# Fitting a helical minibinder to the antitoxin YezG

A binder for this site on YezG, an antitoxin from Bacillaceae, has a mixed surface to cover. Aromatic rings and methionines sit among acidic and other polar side chains, so burying the greasy parts risks stranding a charge without a partner.

The target sequence: MSAQVESYYQQMANLIVDMIPEDWQEVKLYAESRRGYQGIFFYYFSNEKDEWVYYMDIPEKCDVPQEEFDNLNTNLSFCIKDFKNDYEAEFEEPWTGFQLTLSHNGNFNVHFNYDENSLDPMLTEVAWAYEQLGLVPSEDSFNKTLLDEYLEEKEKGKRYPFLEPVKEE

The starting 75-residue minibinder: MLTIFERLLSAGERALDGVDDPALYIRAILTAERAAHELRKAGIEPTEEQIRALEQQVYDEAQAALERSRREAGR

This is the structural model for those sequences.
Amino acid sequence: MSAQVESYYQQMANLIVDMIPEDWQEVKLYAESRRGYQGIFFYYFSNEKDEWVYYMDIPEKCDVPQEEFDNLNTNLSFCIKDFKNDYEAEFEEPWTGFQLTLSHNGNFNVHFNYDENSLDPMLTEVAWAYEQLGLVPSEDSFNKTLLDEYLEEKEKGKRYPFLEPVKEE
Amino acid sequence: MLTIFERLLSAGERALDGVDDPALYIRAILTAERAAHELRKAGIEPTEEQIRALEQQVYDEAQAALERSRREAGR
Repeated sequence: MSAQVESYYQQMANLIVDMIPEDWQEVKLYAESRRGYQGIFFYYFSNEKDEWVYYMDIPEKCDVPQEEFDNLNTNLSFCIKDFKNDYEAEFEEPWTGFQLTLSHNGNFNVHFNYDENSLDPMLTEVAWAYEQLGLVPSEDSFNKTLLDEYLEEKEKGKRYPFLEPVKEE
Repeated sequence: MLTIFERLLSAGERALDGVDDPALYIRAILTAERAAHELRKAGIEPTEEQIRALEQQVYDEAQAALERSRREAGR
């Protein structure tokens, strides 16, 4: 692994840690490159709350000023954008996205995805949370409608490699 | 036809038309992502009125960020 890639991994880890203002067990992040933007989101498992917390809920659930969160979130987005650009400049096999796991004990794993994601971004988030975290939205939410749509396509045999759980040996 | 999320992204882009500041565009994208998150939590299938309200919110927040940036720069 090149020194540059290792530097980006450290930068991403530092930013994610700075964004989470409480004790946590694990972070799971999804990133993908789409036409004209990058889709980035993560969940962390809160020790105090005993549940997965969606990163955009941090300001409300942890009483973090929105501007402070937005600054860190912006820096994370720049980091991943620079990572993709520098990766493409150094390696001829560009990834289309990646999944990142960071454990409290310092374990850090990145799994690159090279398949194109044809799912709508909103559907991707719900499907990913279901597949990776086992999260099922409430029955009366739009997220449940999106999950049901995804599950119908999956039952028909449609495969979504970019959502498959990262194998742990 | 634009998807819901593409409509939200477009609203932020329109708010920043002609602006050359990558940080403002990234913030607009993040605003669109938060709007999509709130829409999914709303508990009902989104109506056109709800989507338009979120488009306006994304636009207004991107404009506010632009105005703050200009005040800090003395412009």

Nothing was measured in a lab: the structures were computed, and each effect was judged from the predicted interface. Every swap was made in the binder and compared with the parent sequence, meaning the best design up to that step.

## Step 1: I4F

I4, in the binder's first helix, rested against target M122. With phenylalanine there, the design came out far behind in the prediction and had no reliable docked position. A rigid ring may have been too bulky for this spot.

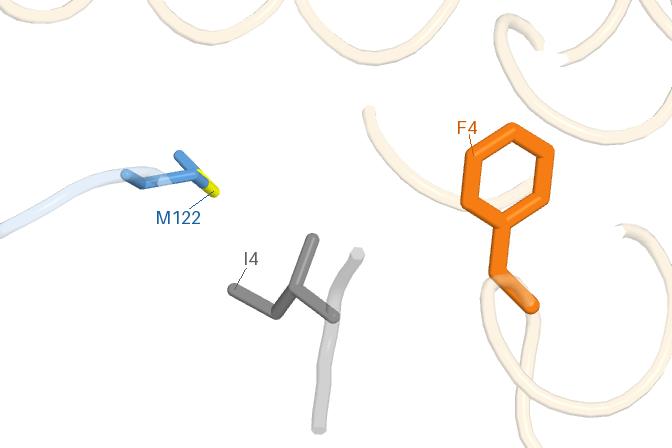
I4F overlaid on the parent's pose beside target M122, with the old side chain gray, the new one orange and target residues blue. These views use one predicted model apiece and draw its polar contacts as dashes; the text goes by what most predictions agree on, which may be fewer bonds.

## Step 2: L9M + H37R + E45I

L9 lay against target Y37, and loop residue E45 grazed target F142. H37, in the second helix, met the target's Y54 and M56 and hydrogen-bonded to its D57. Predicted affinity fell sharply.

R37 kept those neighbors and formed a salt bridge with D57. However, M9 only brushed the target, binder R34 lost M56, and I45 remained marginal. A new charge pair was not enough, though no single swap could be blamed.

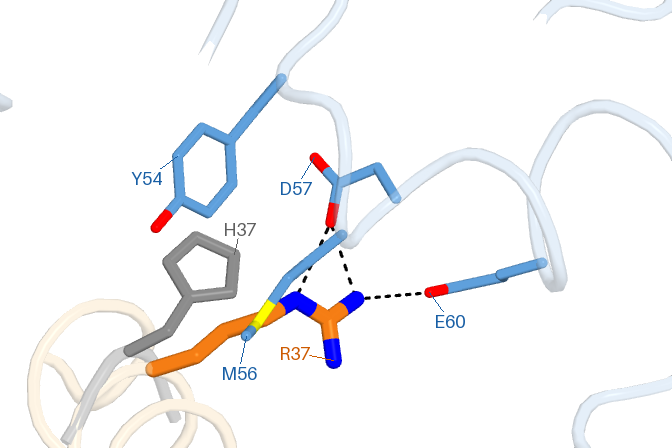
H37R with target Y54, M56, D57 and E60.

## Step 3: T3K + R34L + H37Y

T3 skimmed target D120, while R34 and H37 shared target M56, with H37 also reaching Y54 and D57. The variant ranked far worse. It could not be placed with confidence, leaving no contacts to tell the swaps apart.

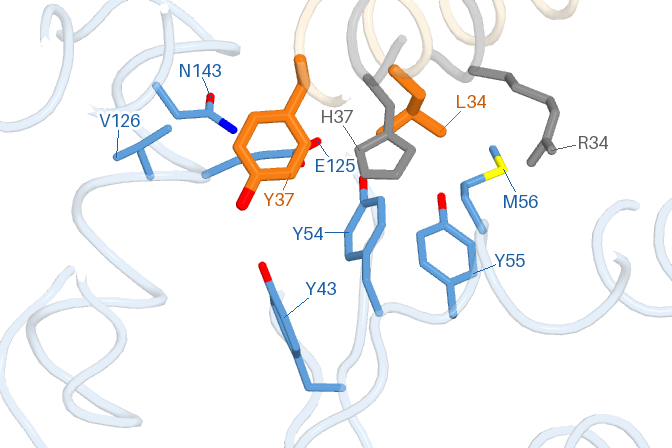
R34L and H37Y overlaid on the parent's pose, near target Y54, Y55 and M56.

## Step 4: I4E + L9M + E33T

I4 and L9 covered target M122 and Y37, respectively, and E33 hydrogen-bonded to target Y55. This combination underperformed in silico.

E4 found no lasting partner, M9 made only glancing contact, and T33 traded the hydrogen bond for a touch of target M56. Binder I29 also came off target Y37. Thinner hydrophobic cover was a plausible cause.

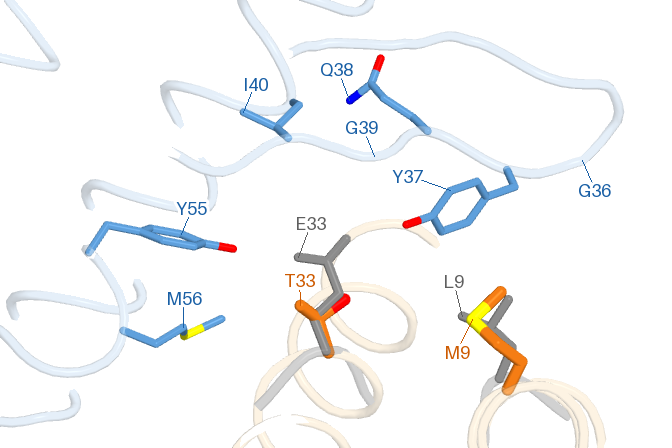
E33T and L9M with target G36, Y37, Y55 and M56.

## Step 5: E33D + L39Y + R40E

E33 bonded to target Y55, and L39 just reached target F142. R40 lay along the target's M122 and L146, hydrogen-bonded to N143 and formed a salt bridge with E125. The design fell far behind in the prediction.

E40 hardly engaged, D33 met M56 instead of Y55, and Y39 had no stable contact. Binder I4 and A36 both lost M122. Reversing a charge beside E125 probably hurt, although that swap was not isolated.

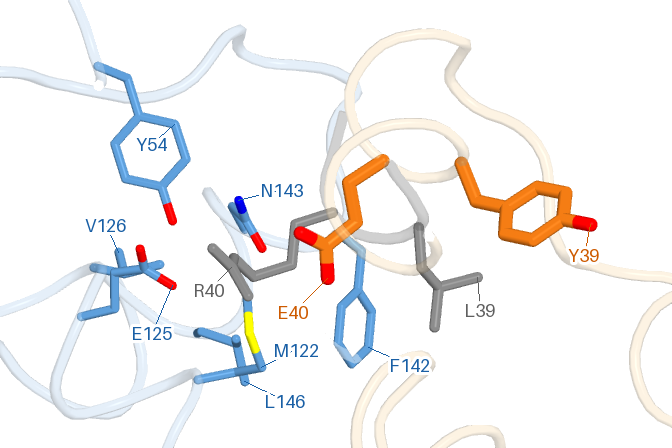
R40E and L39Y with target M122, E125, F142, N143 and L146.

## Step 6: I26L + E33Y + L39F

I26 sat against the target's T74, S77 and F78, E33 bonded to its Y55, and L39 grazed its F142. Predicted affinity dropped steeply, and no trustworthy complex emerged. The added rings may have crowded the interface, but there were no contacts to check.

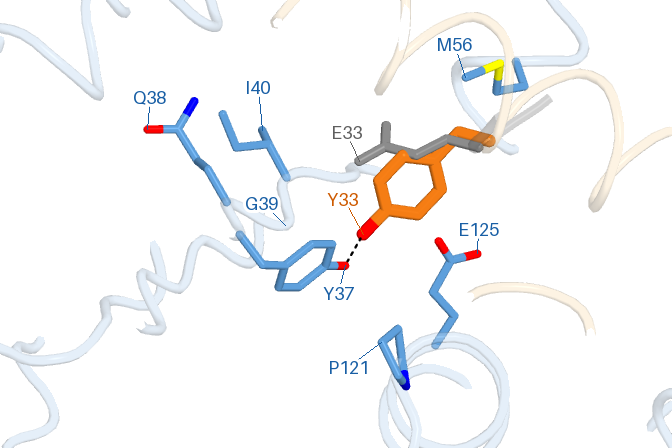
E33Y near target Y37, Q38, M56 and P121.

## Step 7: E45K

Loop residue E45 only brushed target F142. Reversing its charge left the ranking essentially unchanged, and the parent was kept. K45 was just as peripheral, suggesting that charge mattered little here. Elsewhere, binder R27 gained a hydrogen bond to target T74.

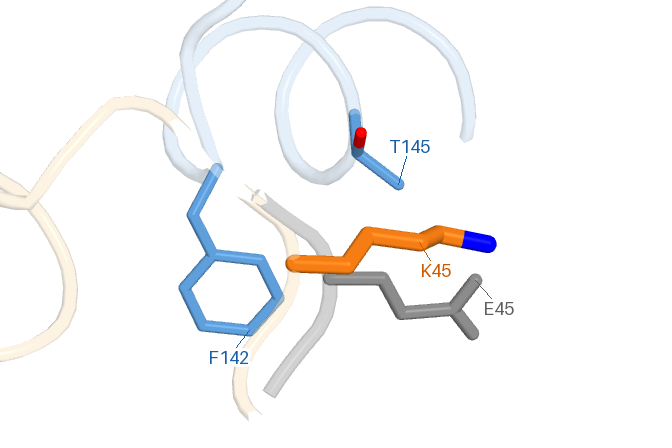
E45K with target F142 and T145.

## Step 8: F5V + L30Y + L39T

F5 nestled against target Y37 and P121, L30 covered target N73 and T74, and L39 skimmed F142. Together, the swaps ranked far worse.

Y30 gained a hydrogen bond to target D70, while T39 made no regular contact. V5 touched P121 and M122 but missed target Y37, as did binder I29, and E33 lost its bond to Y55. Those losses may have outweighed the gain.

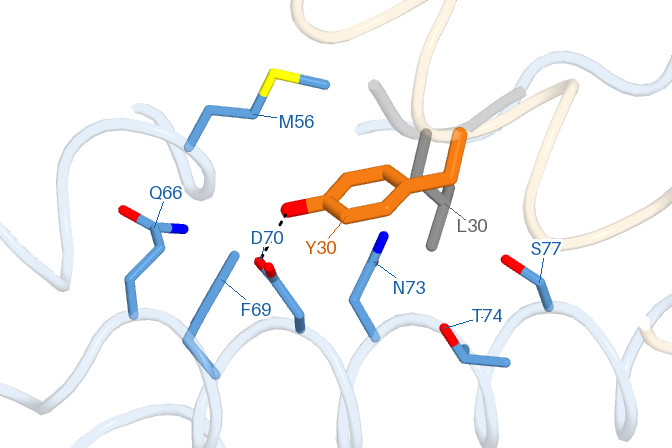
L30Y with target M56, D70, N73 and T74.

## Step 9: E33I + L39Y + R40T

These swaps replaced E33, the partner of target Y55; L39, at the edge of F142; and R40, which spanned M122, E125, N143 and L146. The variant underperformed badly in silico, with no dependable binding geometry. Threonine lacks arginine's reach and charge, a possible explanation that the accompanying swaps left unproven.

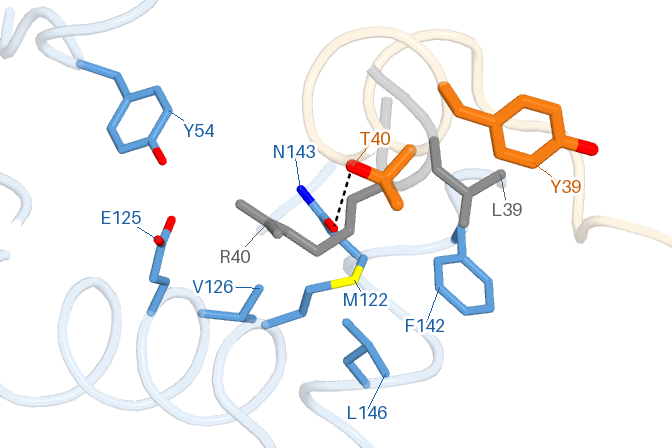
R40T and L39Y with target M122, E125, F142 and N143.

## Step 10: G43D + E45Q + P46M

In the loop after the second helix, G43 and E45 lightly touched the target around F142, and P46 rested on that ring. Predicted affinity fell.

D43 and Q45 stayed marginal, M46 lost hold of the target, and binder R40 gave up a hydrogen bond to target N143. Glycine and proline have unusual backbone preferences, so replacing them may have reshaped the loop.

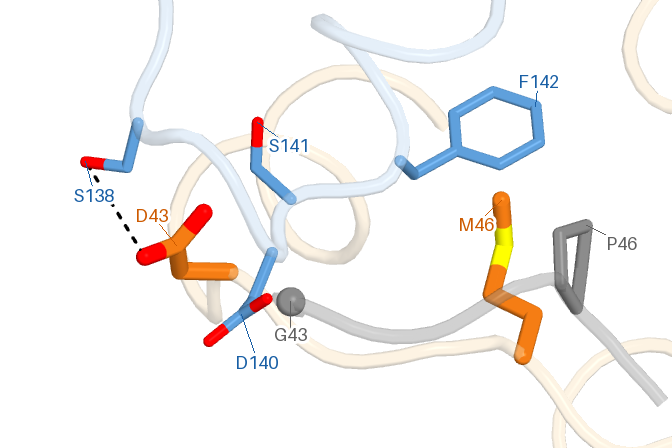
G43D and P46M with target S138, D140, S141 and F142.

## Step 11: P22F

P22, at the start of the second helix, leaned on target F78. Phenylalanine came out far behind in the prediction, and its placement on the target was uncertain. Perhaps the bulky ring fitted poorly beside F78.

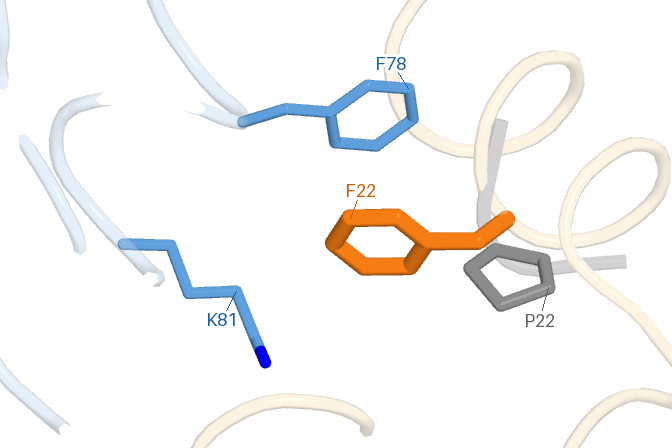
P22F with target F78 and K81.

## Step 12: I26Y

I26 fitted against the target's T74, S77 and F78. The tyrosine variant ranked worse. Y26 kept F78 and reached K81 but left T74 and S77, suggesting that the longer ring matched this helix surface less well.

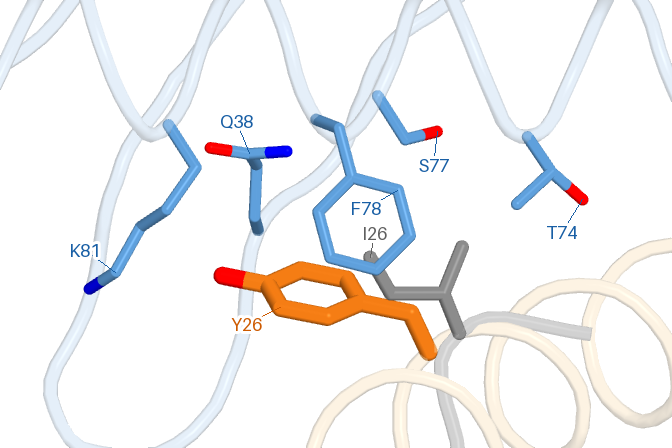
I26Y with target T74, S77, F78 and K81.

## Step 13: R34L

R34 lay against target M56. Leucine alone sent predicted affinity sharply down and left the docking unresolved. Arginine's length or its charge near an acidic surface may have mattered, though the contacts did not settle this. The swap could by itself have accounted for step 3.

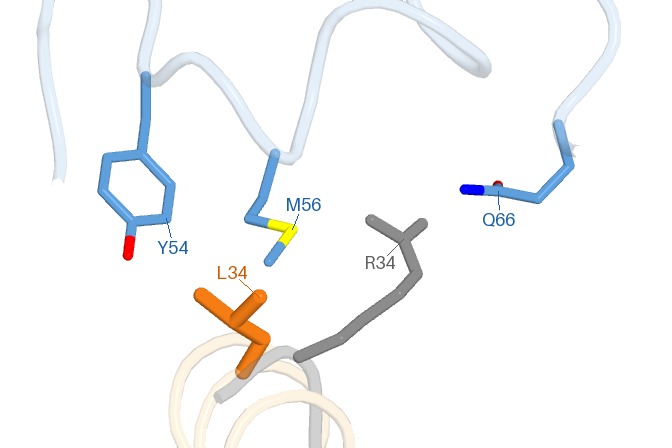
R34L overlaid on the parent's pose, with target Y54, M56 and Q66.

## Step 14: F5Q

F5 pressed against target Y37 and P121. Glutamine underperformed in silico. Q5 only skimmed Y37 and M122, while binder I29 lost target Y37 and E33 lost its bond to Y55. Valine had been accompanied by the same losses in step 8, so the ring probably helped seat its neighbors.

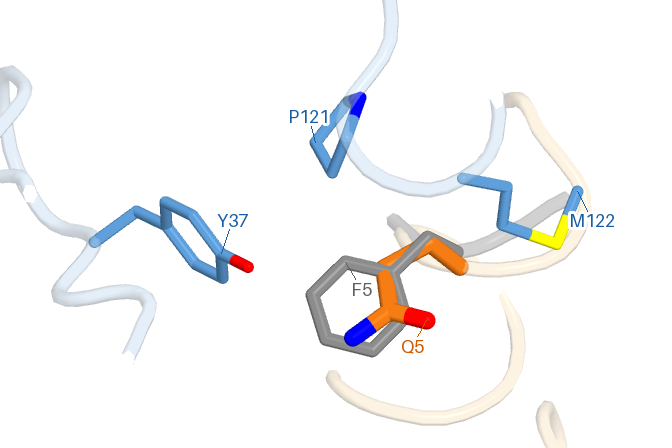
F5Q with target Y37, P121 and M122.

## Step 15: I26T

Here I26, against target T74, S77 and F78, became the smaller, more polar threonine. The design came out behind in the prediction. T26 kept T74 and F78 but lost S77. Taken with tyrosine's result, this suggested a preference for isoleucine's size and nonpolar shape.

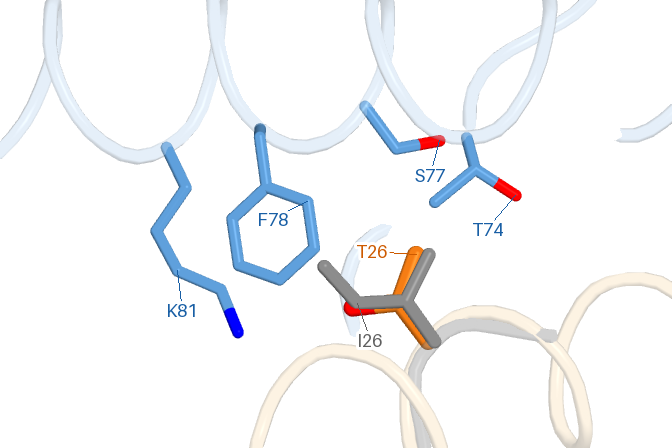
I26T with target T74, S77, F78 and K81.

## Step 16: Y25H

Y25, in the second helix, had no consistent contact with the target. With histidine, predicted affinity rose, and this variant became the parent sequence. H25 stayed clear of the target too, so the contacts did not explain the gain.

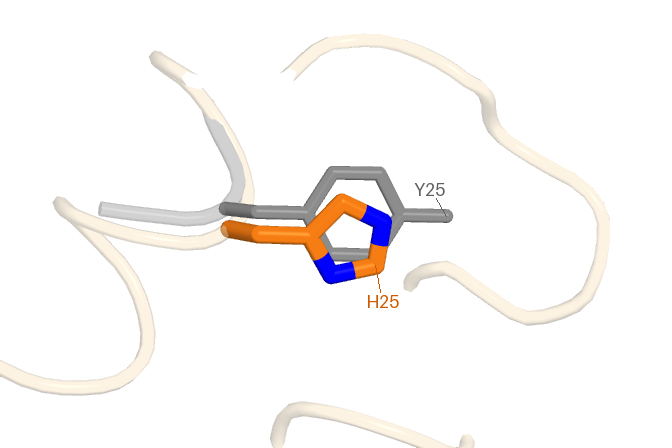
Y25H, with no target residue close enough to draw.

## Step 17: P22E + H37Y + Q50M

P22 rested on target F78, and H37 met the target's Y54, M56 and D57. Q50, in the third helix, lay away from the interface. The variant outperformed its parent in silico, and all three swaps were kept.

E22 formed a salt bridge with target K81 and a hydrogen bond to N85. Binder Y37 preserved histidine's contacts and added a hydrogen bond to the backbone of M56, while M50 remained uninvolved. These polar partnerships plausibly helped, but none was tested alone. Binder R34 lost M56 here, so that contact alone was unlikely to explain step 13.

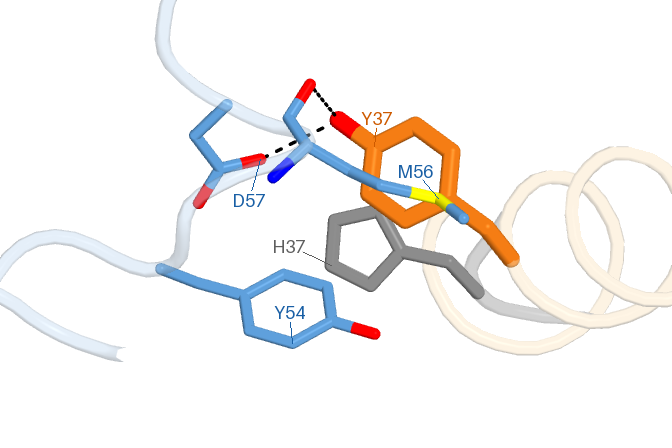
H37Y with target Y54, M56 and D57.

## The resulting design

The best design carried P22E + Y25H + H37Y + Q50M. It ranked far better than the start, with a confidently predicted interface.

Its sequence: MLTIFERLLSAGERALDGVDDEALHIRAILTAERAAYELRKAGIEPTEEMIRALEQQVYDEAQAALERSRREAGR

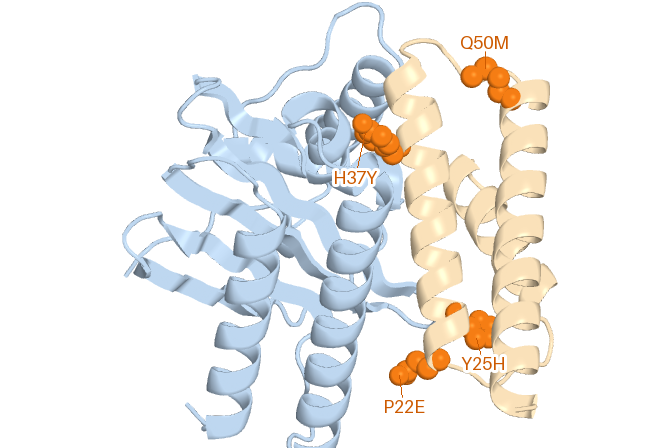
The final complex, with the target pale blue, the binder pale orange and the changed side chains as orange spheres.

## What YezG wants from a binder

The predictions favored hydrophobic cover over target Y37, P121 and M122, supplied by binder I4, F5, L9, I29 and A36. Isoleucine at 4 and an aromatic ring at 5 beat the alternatives tried. Against the target helix bearing F78, they favored a medium-sized nonpolar residue at 26, flanked by A23 and L30.

Polar groups in the best model had matching partners: binder E22 with target K81 and N85, binder Y37 with target M56 and D57, and binder R40 with target E125. Binder E33 bonded to target Y37, and K41 paired with target E60. The evidence for positions 22, 33, 37 and 40 as polar anchors came from combined swaps, so it was less direct. Histidine was preferred at 25 for reasons unknown.

The predictions argued against phenylalanine at 4 or 22, leucine at 34 and, more tentatively, replacing R40 or reworking the loop that held P46 against target F142. Reversing the charge at the peripheral position 45 offered no predicted benefit.